Client: What is the target?

Consultant: An NAD(+) diphosphatase from Ligilactobacillus equi, possibly just one domain of it.

Client: Its sequence is: MRIEKVISMIVVNQQTDEILLIQQYGRKKNILVAGYLYQGENLKTAVKRELAEETGLTPTAIHFNRSKFYQPSNTLMCNFTVVVDGLEDFKVNNEVDRYAWFSRSKAQEAIWPGSLAEEFLLAYLNEKN

My starting antibody Fv is: VH: QVQLQQSGAELVKPGASVKLSCKASGYTFMKRFMQWVKQRPGQGLEWIGEIYPLDGATNYNQKFKGKATLTVDTSSSTAYMQLSSLTSEDSAVYYCANMSKDSTYWGQGTTLTVSS VL: DVVMTQTPLSLPVSLGDQASISCRSSQSLLDDDDDNYLHWYLQKPGQSPKLLIYKASNRASGVPDRFSGSGSGTDFTLKISRVEAEDLGVYFCSQSLGDEITFGGGTKLEIK

Folding the sequences together gives this model.
């Protein structure tokens, strides 16, 4: 039985304490930066790679939050908090349509309702209270 | 090249269920939303819903809640749609699609016939 | 739900004519960045739909320049400057701004 491995990240702007949400592939749905873990790849290496590919940003800190096995897609999801200095310009790939920084309360309102991204975000916000 | 290959035609009896498949290739499967669309003969298009394969998050047309169930298997790059409690109104061609802003890809369609 | 209304339902034309198809939405399709999430598709007989115009006015790759889209907010128009035989089929508008994607009822372009 093969399990896919995925990383996702709560990207925090060090200057503003805001959270990054993105929209991809023509849908107006706010989601987290995420991607596959490649065969033999270290988790933090995958986080750095996906952040750079989708946003052009460089992390100043990476912290593991939690993991969840999502049975409907047979996927192990590993969620991280990723701090960026907030001074770099975005350099997005052609997959990302839009990105924006949201305050903590606005991020909770804006994220796709019922998604795993929402679940991870709410868990993050609850722990930081 | 992006390709969406759908499963073959189905002939089923009323009250049964069916599971249609859509195998994707040529792109990063988990990151593209997969939409499903219904078209009855000589009629327009109805969006059934979508799934985000990475997250498993779904969004359904209210009309199809309880009728359609969308799933994925990311390891095989395959999306599925199960249709339950079939009636003659479910007879249609069903498409899977990636409906991106500047590029779209549609499967070839699967014809479902519900006949007593 | 965003309701999409297309007119006319059937558009008979002669080859070489200009054709114009209207699409109206029940809500504005203009987002915060002034993009209109309105798209046009053509479905030729026996084929899957194909994208013609995205975000109201942008031609998809490989679409002839005789196709043009215009409009904003709730009112949109697809124009074909010189209809050719290969343009025959059913045209659909679609919106993707709302939570659910919806389609117009279609406009059949046919030779009179």
């Amino acid at each position: 039985m093969r399990i896919e491995k995925v990383i996702s990240m709560i990207v925090v702007n060090q200057q503003t304490d805001e959270i990054l949400l993105i929209q991809q592939y023509g849908r107006k749905k706010n989601i987290l930066v995420a991607g596959y873990l490649y065969q033999g790849e270290n988790l933090k290496t995958a986080v750095k790679r996906e952040l750079a590919e989708e946003t052009g940003l460089t992390p100043t800190a990476i912290h593991f939050n939690r993991s969840k096995f999502y049975q409907p897609s047979n996927t192990l999801m590993c969620n991280f908090t990723v701090v960026v200095d907030g001074l770099e310009d975005f350099k997005v790939n052609n997959e990302v349509d839009r990105y924006a920084w949201f305050s903590r309360s606005k991020a909770q309102e804006a994220i796709w309702p019922g998604s795993l991204a929402e679940e991870f975000l709410l868990a993050y916000l609850n722990e930081k209270n | 090249q992006v390709q969406l290959q759908q499963s073959g035609a189905e002939l089923v009896k009323p009250g049964a269920s069916v599971k249609l498949s859509c195998k994707a290739s040529g792109y990063t499967f988990m990151k593209r939303f997969m939409q499903w669309v219904k078209q009855r003969p000589g009629q327009g298009l109805e969006w059934i819903g979508e799934i985000y394969p990475l997250d498993g998050a779904t969004n359904y047309n209210q009309k199809f809640k309880g009728k359609a169930t969308l799933t994925v298997d990311t390891s095989s790059s395959t999306a599925y749609m199960q249709l339950s409690s079939l009636t003659s109104e479910d007879s249609a061609v069903y498409y899977c699609a990636n409906m991106s802003k500047d590029s779209t890809y549609w499967g070839q369609g699967t014809t479902l016939t519900v006949s007593s | 739900d965003v309701v999409m209304t297309q007119t006319p339902l059937s558009l008979p034309v002669s080859l070489g004519d200009q054709a114009s198809i209207s699409c109206r939405s029940s809500q504005s399709l203009l987002d915060d960045d002034d993009d209109n999430y309105l798209h046009w598709y053509l479905q030729k007989p026996g084929q899957s739909p194909k994208l013609l115009i995205y975000k109201a006015s942008n031609r998809a790759s490989g679409v002839p320049d005789r196709f043009s889209g215009s409009g904003s907010g709730t009112d949109f128009t697809l124009k074909i400057s010189r209809v050719e035989a290969e343009d025959l089929g059913v045209y659909f508008c679609s919106q993707s701004l709302g939570d659910e994607i919806t389609f117009g009822g279609g406009t059949k372009l046919e030779i009179k």

Where does it sit?

Consultant: Numbering each chain sequentially, it covers the target's basic R27–K29 loop, acidic E50 and E54, and hydrophobic surface around V6, Y36 and W112. Every structure and outcome here comes from a prediction model, with nothing measured in a laboratory.

Client: What about heavy-chain A to M at position 57, with light-chain Y to I at position 37?

Consultant: In CDR-H2, A57 touches target W112 and S115; in CDR-L1, Y37 lies against target K28. The modelled interaction gets weaker, so the start remains the running best. M57 trades S115 for G114, and I37 makes no lasting contact. Losing the ring beside K28 may matter, though either mutation could be responsible.

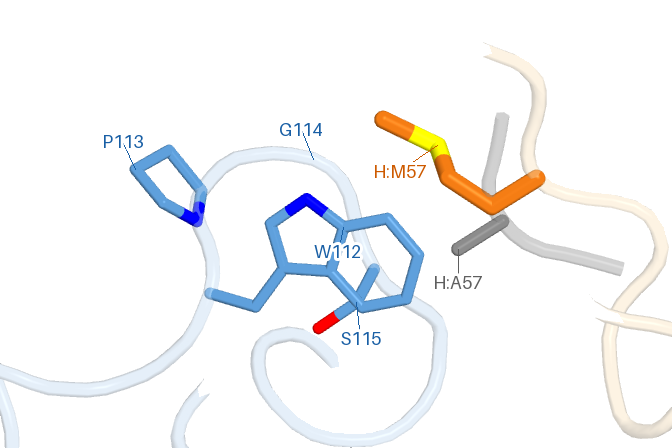
Heavy-chain A to M at position 57 near target W112, G114 and S115, with the old side chain gray, the new orange and the target blue. The close-ups each come from a single predicted structure, whose polar contacts are dashed; the discussion ignores those that don't recur across predictions.

Client: And heavy-chain M to Y at position 30, with light-chain D to W at position 99?

Consultant: M30, in CDR-H1, meets target V6, G35 and Y36. D99, in CDR-L3, salt-bridges target K29 and hydrogen-bonds R27 through its backbone. Computed binding hardly moves, and neither mutation is kept. Y30 loses V6 but hydrogen-bonds Y36's backbone; W99 exchanges the salt bridge for packing against K29, W112 and P113. Gains and losses may cancel.

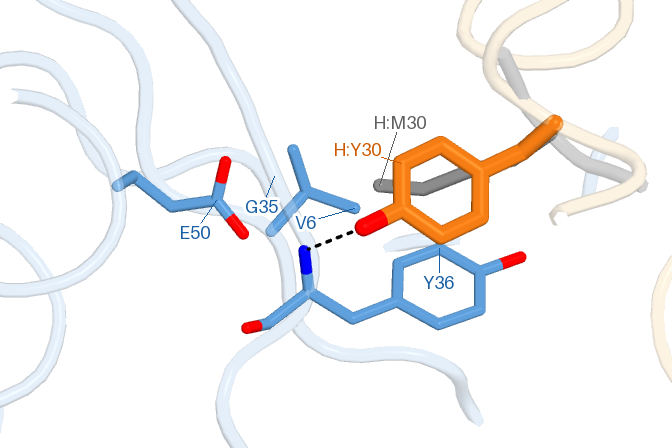
Heavy-chain M to Y at position 30, near target V6, G35 and Y36.

Client: Heavy-chain R to M at position 32, plus D to T at position 55?

Consultant: R32 rests against target Y25, while D55 touches target S115 and L116 and hydrogen-bonds the backbone of L116 and A117. This variant is far less likely to bind, by the model, and is dropped. No reliable arrangement emerges. Aspartate may suit that helix backbone better than threonine, but its role isn't isolated.

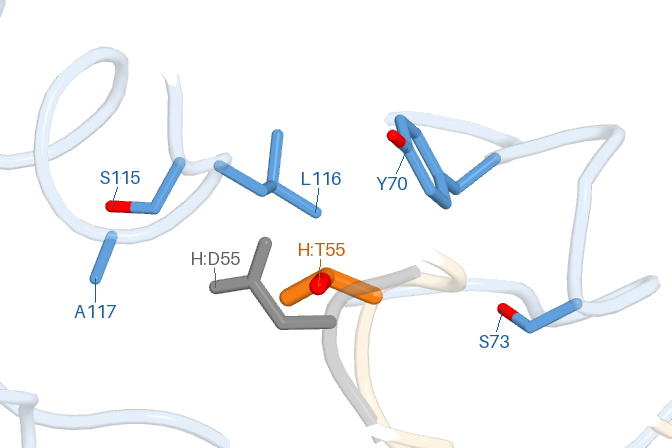
Heavy-chain D to T at position 55, near target S115, L116 and A117.

Client: Heavy-chain L to F at position 54, with light-chain G to S at position 98?

Consultant: L54 nestles against target V6 and A34; G98 only grazes target R27. The pair comes out far behind in the prediction and is discarded. The model cannot place the antibody convincingly, so crowding by either larger side chain is only a guess.

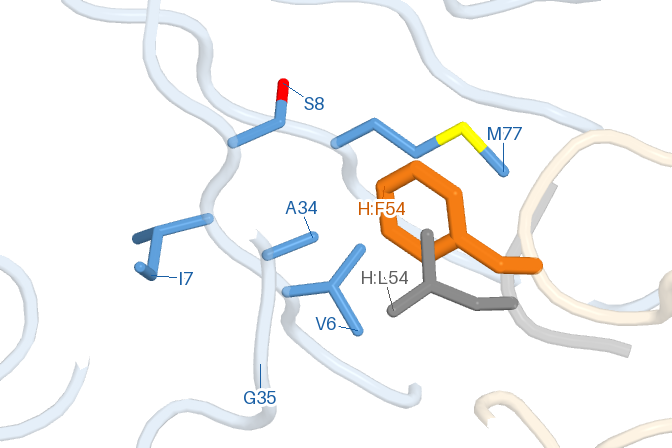
Heavy-chain L to F at position 54, near target V6, A34 and M77.

Client: What of heavy-chain F to E at position 33 alone?

Consultant: F33 contacts target R27, K29 and W112. Computed binding goes down sharply, so phenylalanine stays. There is no dependable complex to inspect, but the ring's packing seems worth more than a negative charge near those basic residues.

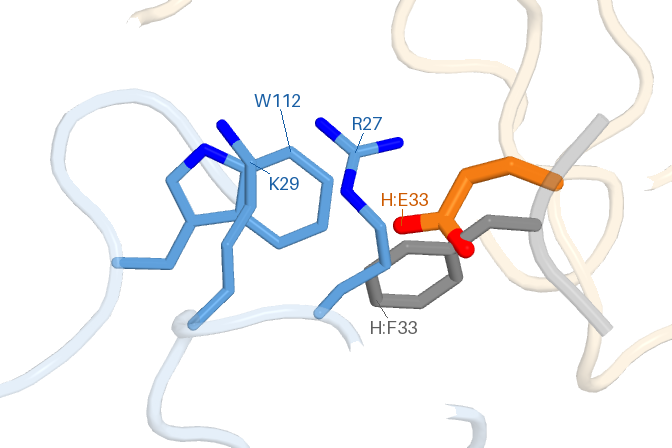
Heavy-chain F to E at position 33, near target R27, K29 and W112.

Client: Heavy-chain T to S at position 28, with K to R at position 101?

Consultant: T28 touches target Y36, and K101, in CDR-H3, salt-bridges target D97. The modelled interaction gets stronger, making this the running best. S28 merely brushes Y36, while R101 keeps the bridge and hydrogen-bonds the backbone of target N94. Arginine's broader set of hydrogen-bond donors plausibly helps, though the mutations aren't separated.

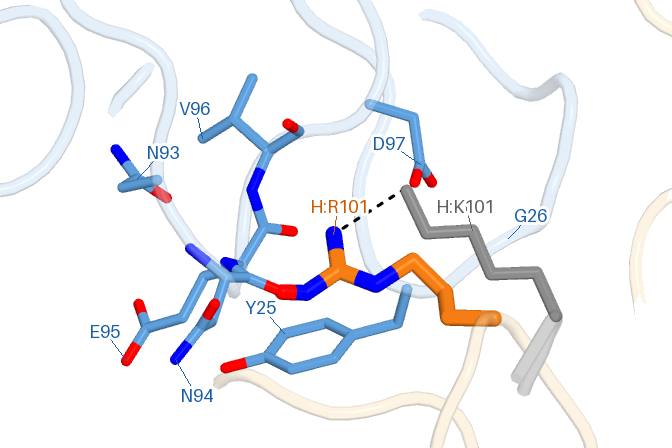
Heavy-chain K to R at position 101, near target N94 and D97.

Client: Building on that, heavy-chain E to D at position 50 and light-chain L to G at position 97?

Consultant: Heavy-chain E50 lies along target R27 and salt-bridges it; L97 leans on target K28. This is expected to be a much weaker binder and is set aside. D50 keeps the bridge without the packing, G97 scarcely reaches K28, and light-chain D31 loses its bridge to K28. The shorter residues probably support this loop less well.

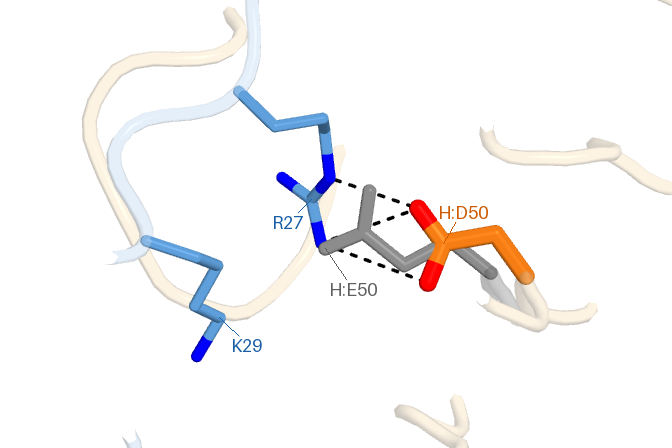
Heavy-chain E to D at position 50, near target R27 and K29.

Client: Heavy-chain L to V at position 54, with light-chain Y to G at position 37?

Consultant: Here L54 contacts target A34, and Y37 target K28. Computed binding goes down, leaving the running best unchanged. V54 only skims target A34, S73 and M77, and G37 has no consistent partner. Both remove hydrophobic surface, a likely cost.

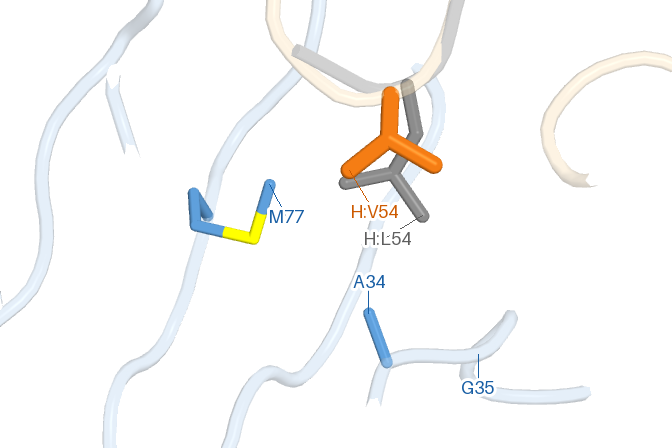
Heavy-chain L to V at position 54, near target A34, G35 and M77.

Client: Heavy-chain F to E at position 33, together with L to V at position 54?

Consultant: F33 meets target R27, K29 and W112, and L54 meets A34. By the model, binding becomes far less likely; neither is kept. No trustworthy structure results, as with E33 alone, which could account for this.

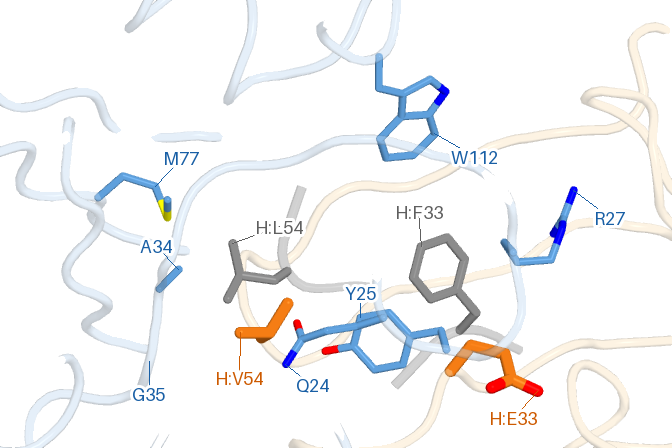
Heavy-chain F to E at position 33 and L to V at position 54, near target R27, A34 and W112.

Client: And heavy-chain F to Y at position 33, with L to N at position 54?

Consultant: The same contacts are at stake. This variant falls far behind in the prediction and is dropped, again without a settled placement. Both mutations add polar groups at hydrophobic contacts, which may be costly, but tyrosine can't be judged separately.

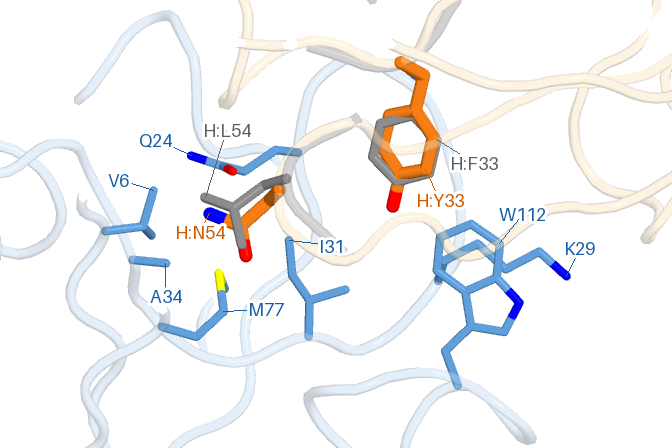
Heavy-chain F to Y at position 33 and L to N at position 54, near target V6, A34 and W112.

Client: Heavy-chain K to F at position 31?

Consultant: K31, in CDR-H1, touches target G35 and salt-bridges target E50, E54 and E95. The modelled interaction gets much weaker, so lysine stays. F31 lies against target V6, A34, G35 and Y36, but that packing apparently cannot replace a positive charge among the glutamates.

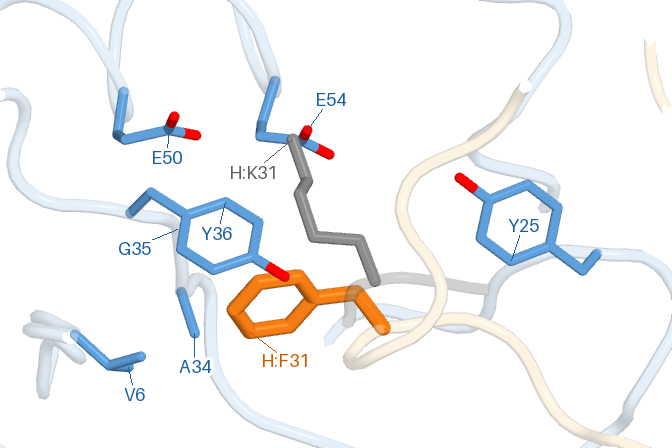
Heavy-chain K to F at position 31, near target Y36, E50 and E54.

Client: Heavy-chain M to F at position 30, with F to V at position 33?

Consultant: M30 contacts target V6 and Y36; F33 contacts R27, K29 and W112. Computed binding drops steeply, and the pair is discarded. F30 adds target A34 and G35, whereas V33 only brushes Y25. Losing the ring at 33 is the likelier cause, given the glutamate result.

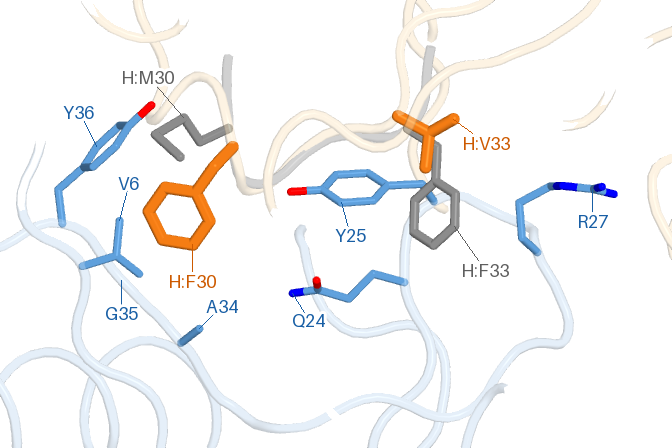
Heavy-chain M to F at position 30 and F to V at position 33, near target V6, Y25 and Y36.

Client: Heavy-chain G to I at position 56?

Consultant: G56, in CDR-H2, hardly reaches target Y70. The variant is expected to be a stronger binder and becomes the running best. I56 settles against Y70, and neighboring heavy-chain D55 gains a backbone-to-backbone hydrogen bond with target L116. Isoleucine probably covers aromatic surface that glycine leaves unused.

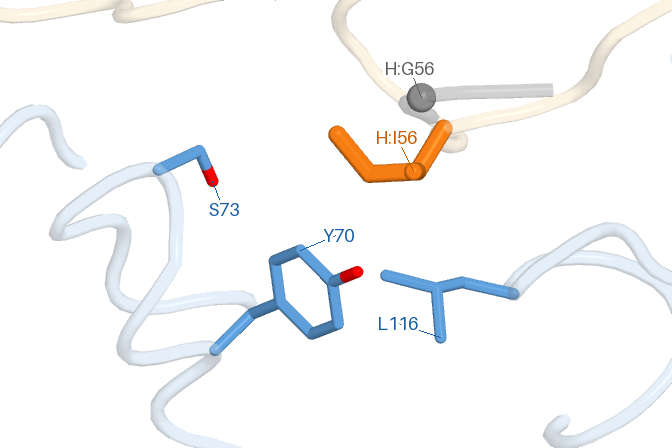
Heavy-chain G to I at position 56, near target Y70, S73 and L116.

Client: With that in place, heavy-chain F to E at position 33?

Consultant: F33 now touches target R27 and W112. Computed binding goes down a long way, so the mutation isn't kept. E33 does salt-bridge R27, but loses W112, and heavy-chain F29 and K31 lose contact with target Y36. Charge pairing seems a poor substitute for the ring.

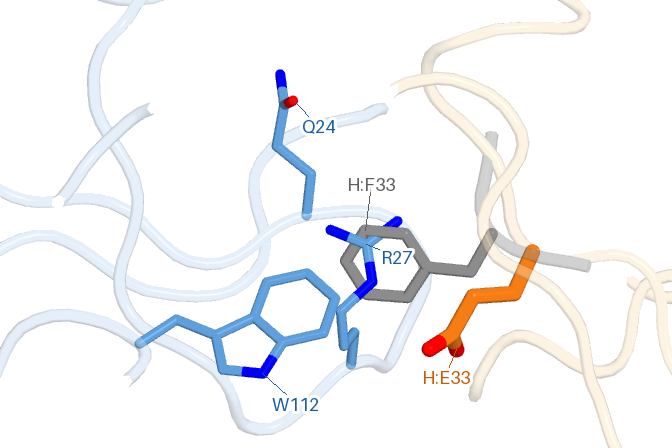
Heavy-chain F to E at position 33, near target Q24, R27 and W112.

Client: Heavy-chain F to W at position 29, with N to Y at position 59?

Consultant: F29's backbone hydrogen-bonds target Y36; N59, in CDR-H2, touches target K29 and W112. This comes out ahead in the prediction and is the new running best. W29 keeps that bond, while Y59 makes only glancing contact, so their own contacts don't explain it. Heavy-chain M30 gains target E4 and V6, and L54 gains G35, suggesting the loops reseat.

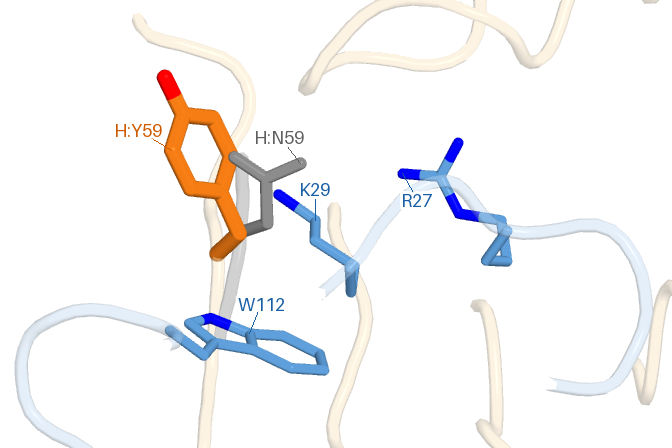
Heavy-chain N to Y at position 59, near target R27, K29 and W112.

Client: Heavy-chain F to E at position 33, with D to K at position 102?

Consultant: F33 here contacts target R27, K29, I31 and W112; D102, in CDR-H3, has no regular target partner. The modelled interaction gets far weaker, and both are dropped. E33 touches only target Y25, and K102 finds no partner either. The missing ring is again the likely reason.

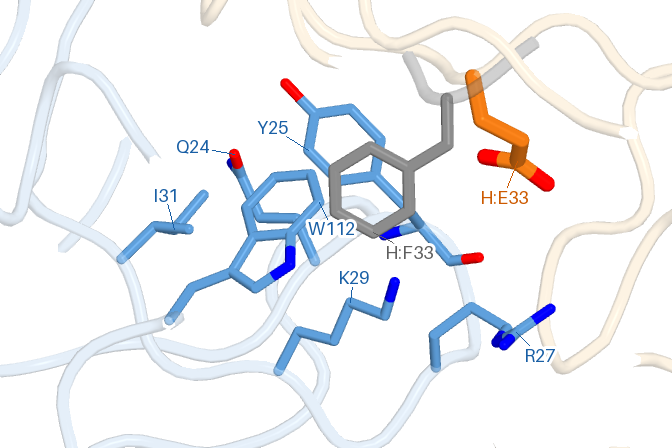
Heavy-chain F to E at position 33, near target Y25, R27 and W112.

Client: Which design is best overall?

Consultant: The one carrying heavy-chain S28, W29, I56, Y59 and R101, with the light chain unchanged. It is predicted to bind far more strongly than the start, with a confidently modelled interface.

Its sequence is: VH: QVQLQQSGAELVKPGASVKLSCKASGYSWMKRFMQWVKQRPGQGLEWIGEIYPLDIATYYNQKFKGKATLTVDTSSSTAYMQLSSLTSEDSAVYYCANMSRDSTYWGQGTTLTVSS VL: DVVMTQTPLSLPVSLGDQASISCRSSQSLLDDDDDNYLHWYLQKPGQSPKLLIYKASNRASGVPDRFSGSGSGTDFTLKISRVEAEDLGVYFCSQSLGDEITFGGGTKLEIK

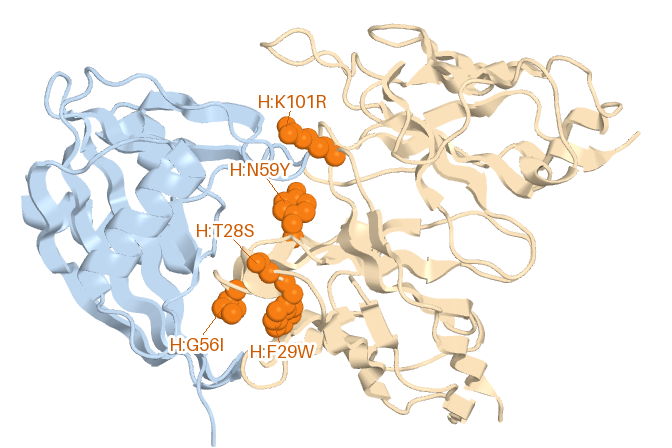
The whole final complex, target pale blue and binder pale orange, with side chains that differ from the start as orange spheres.

Client: So what does this target want?

Consultant: The predictions most clearly favor heavy-chain phenylalanine at 33 against target R27 and W112, lysine at 31 for target E50 and E54, and isoleucine at 56 against Y70.

On evidence from paired mutations, they also favor heavy-chain arginine at 101 for target N94 and D97, leucine at 54 by A34, aspartate at 55 for the L116–A117 backbone, and glutamate at 50 along R27. Light-chain Y37 and L97 appear useful around target K28.

They disfavor trading the ring at heavy-chain 33 for an acid, replacing the charge at heavy-chain 31 with a ring, and shrinking the side chains that hold the target's basic loop.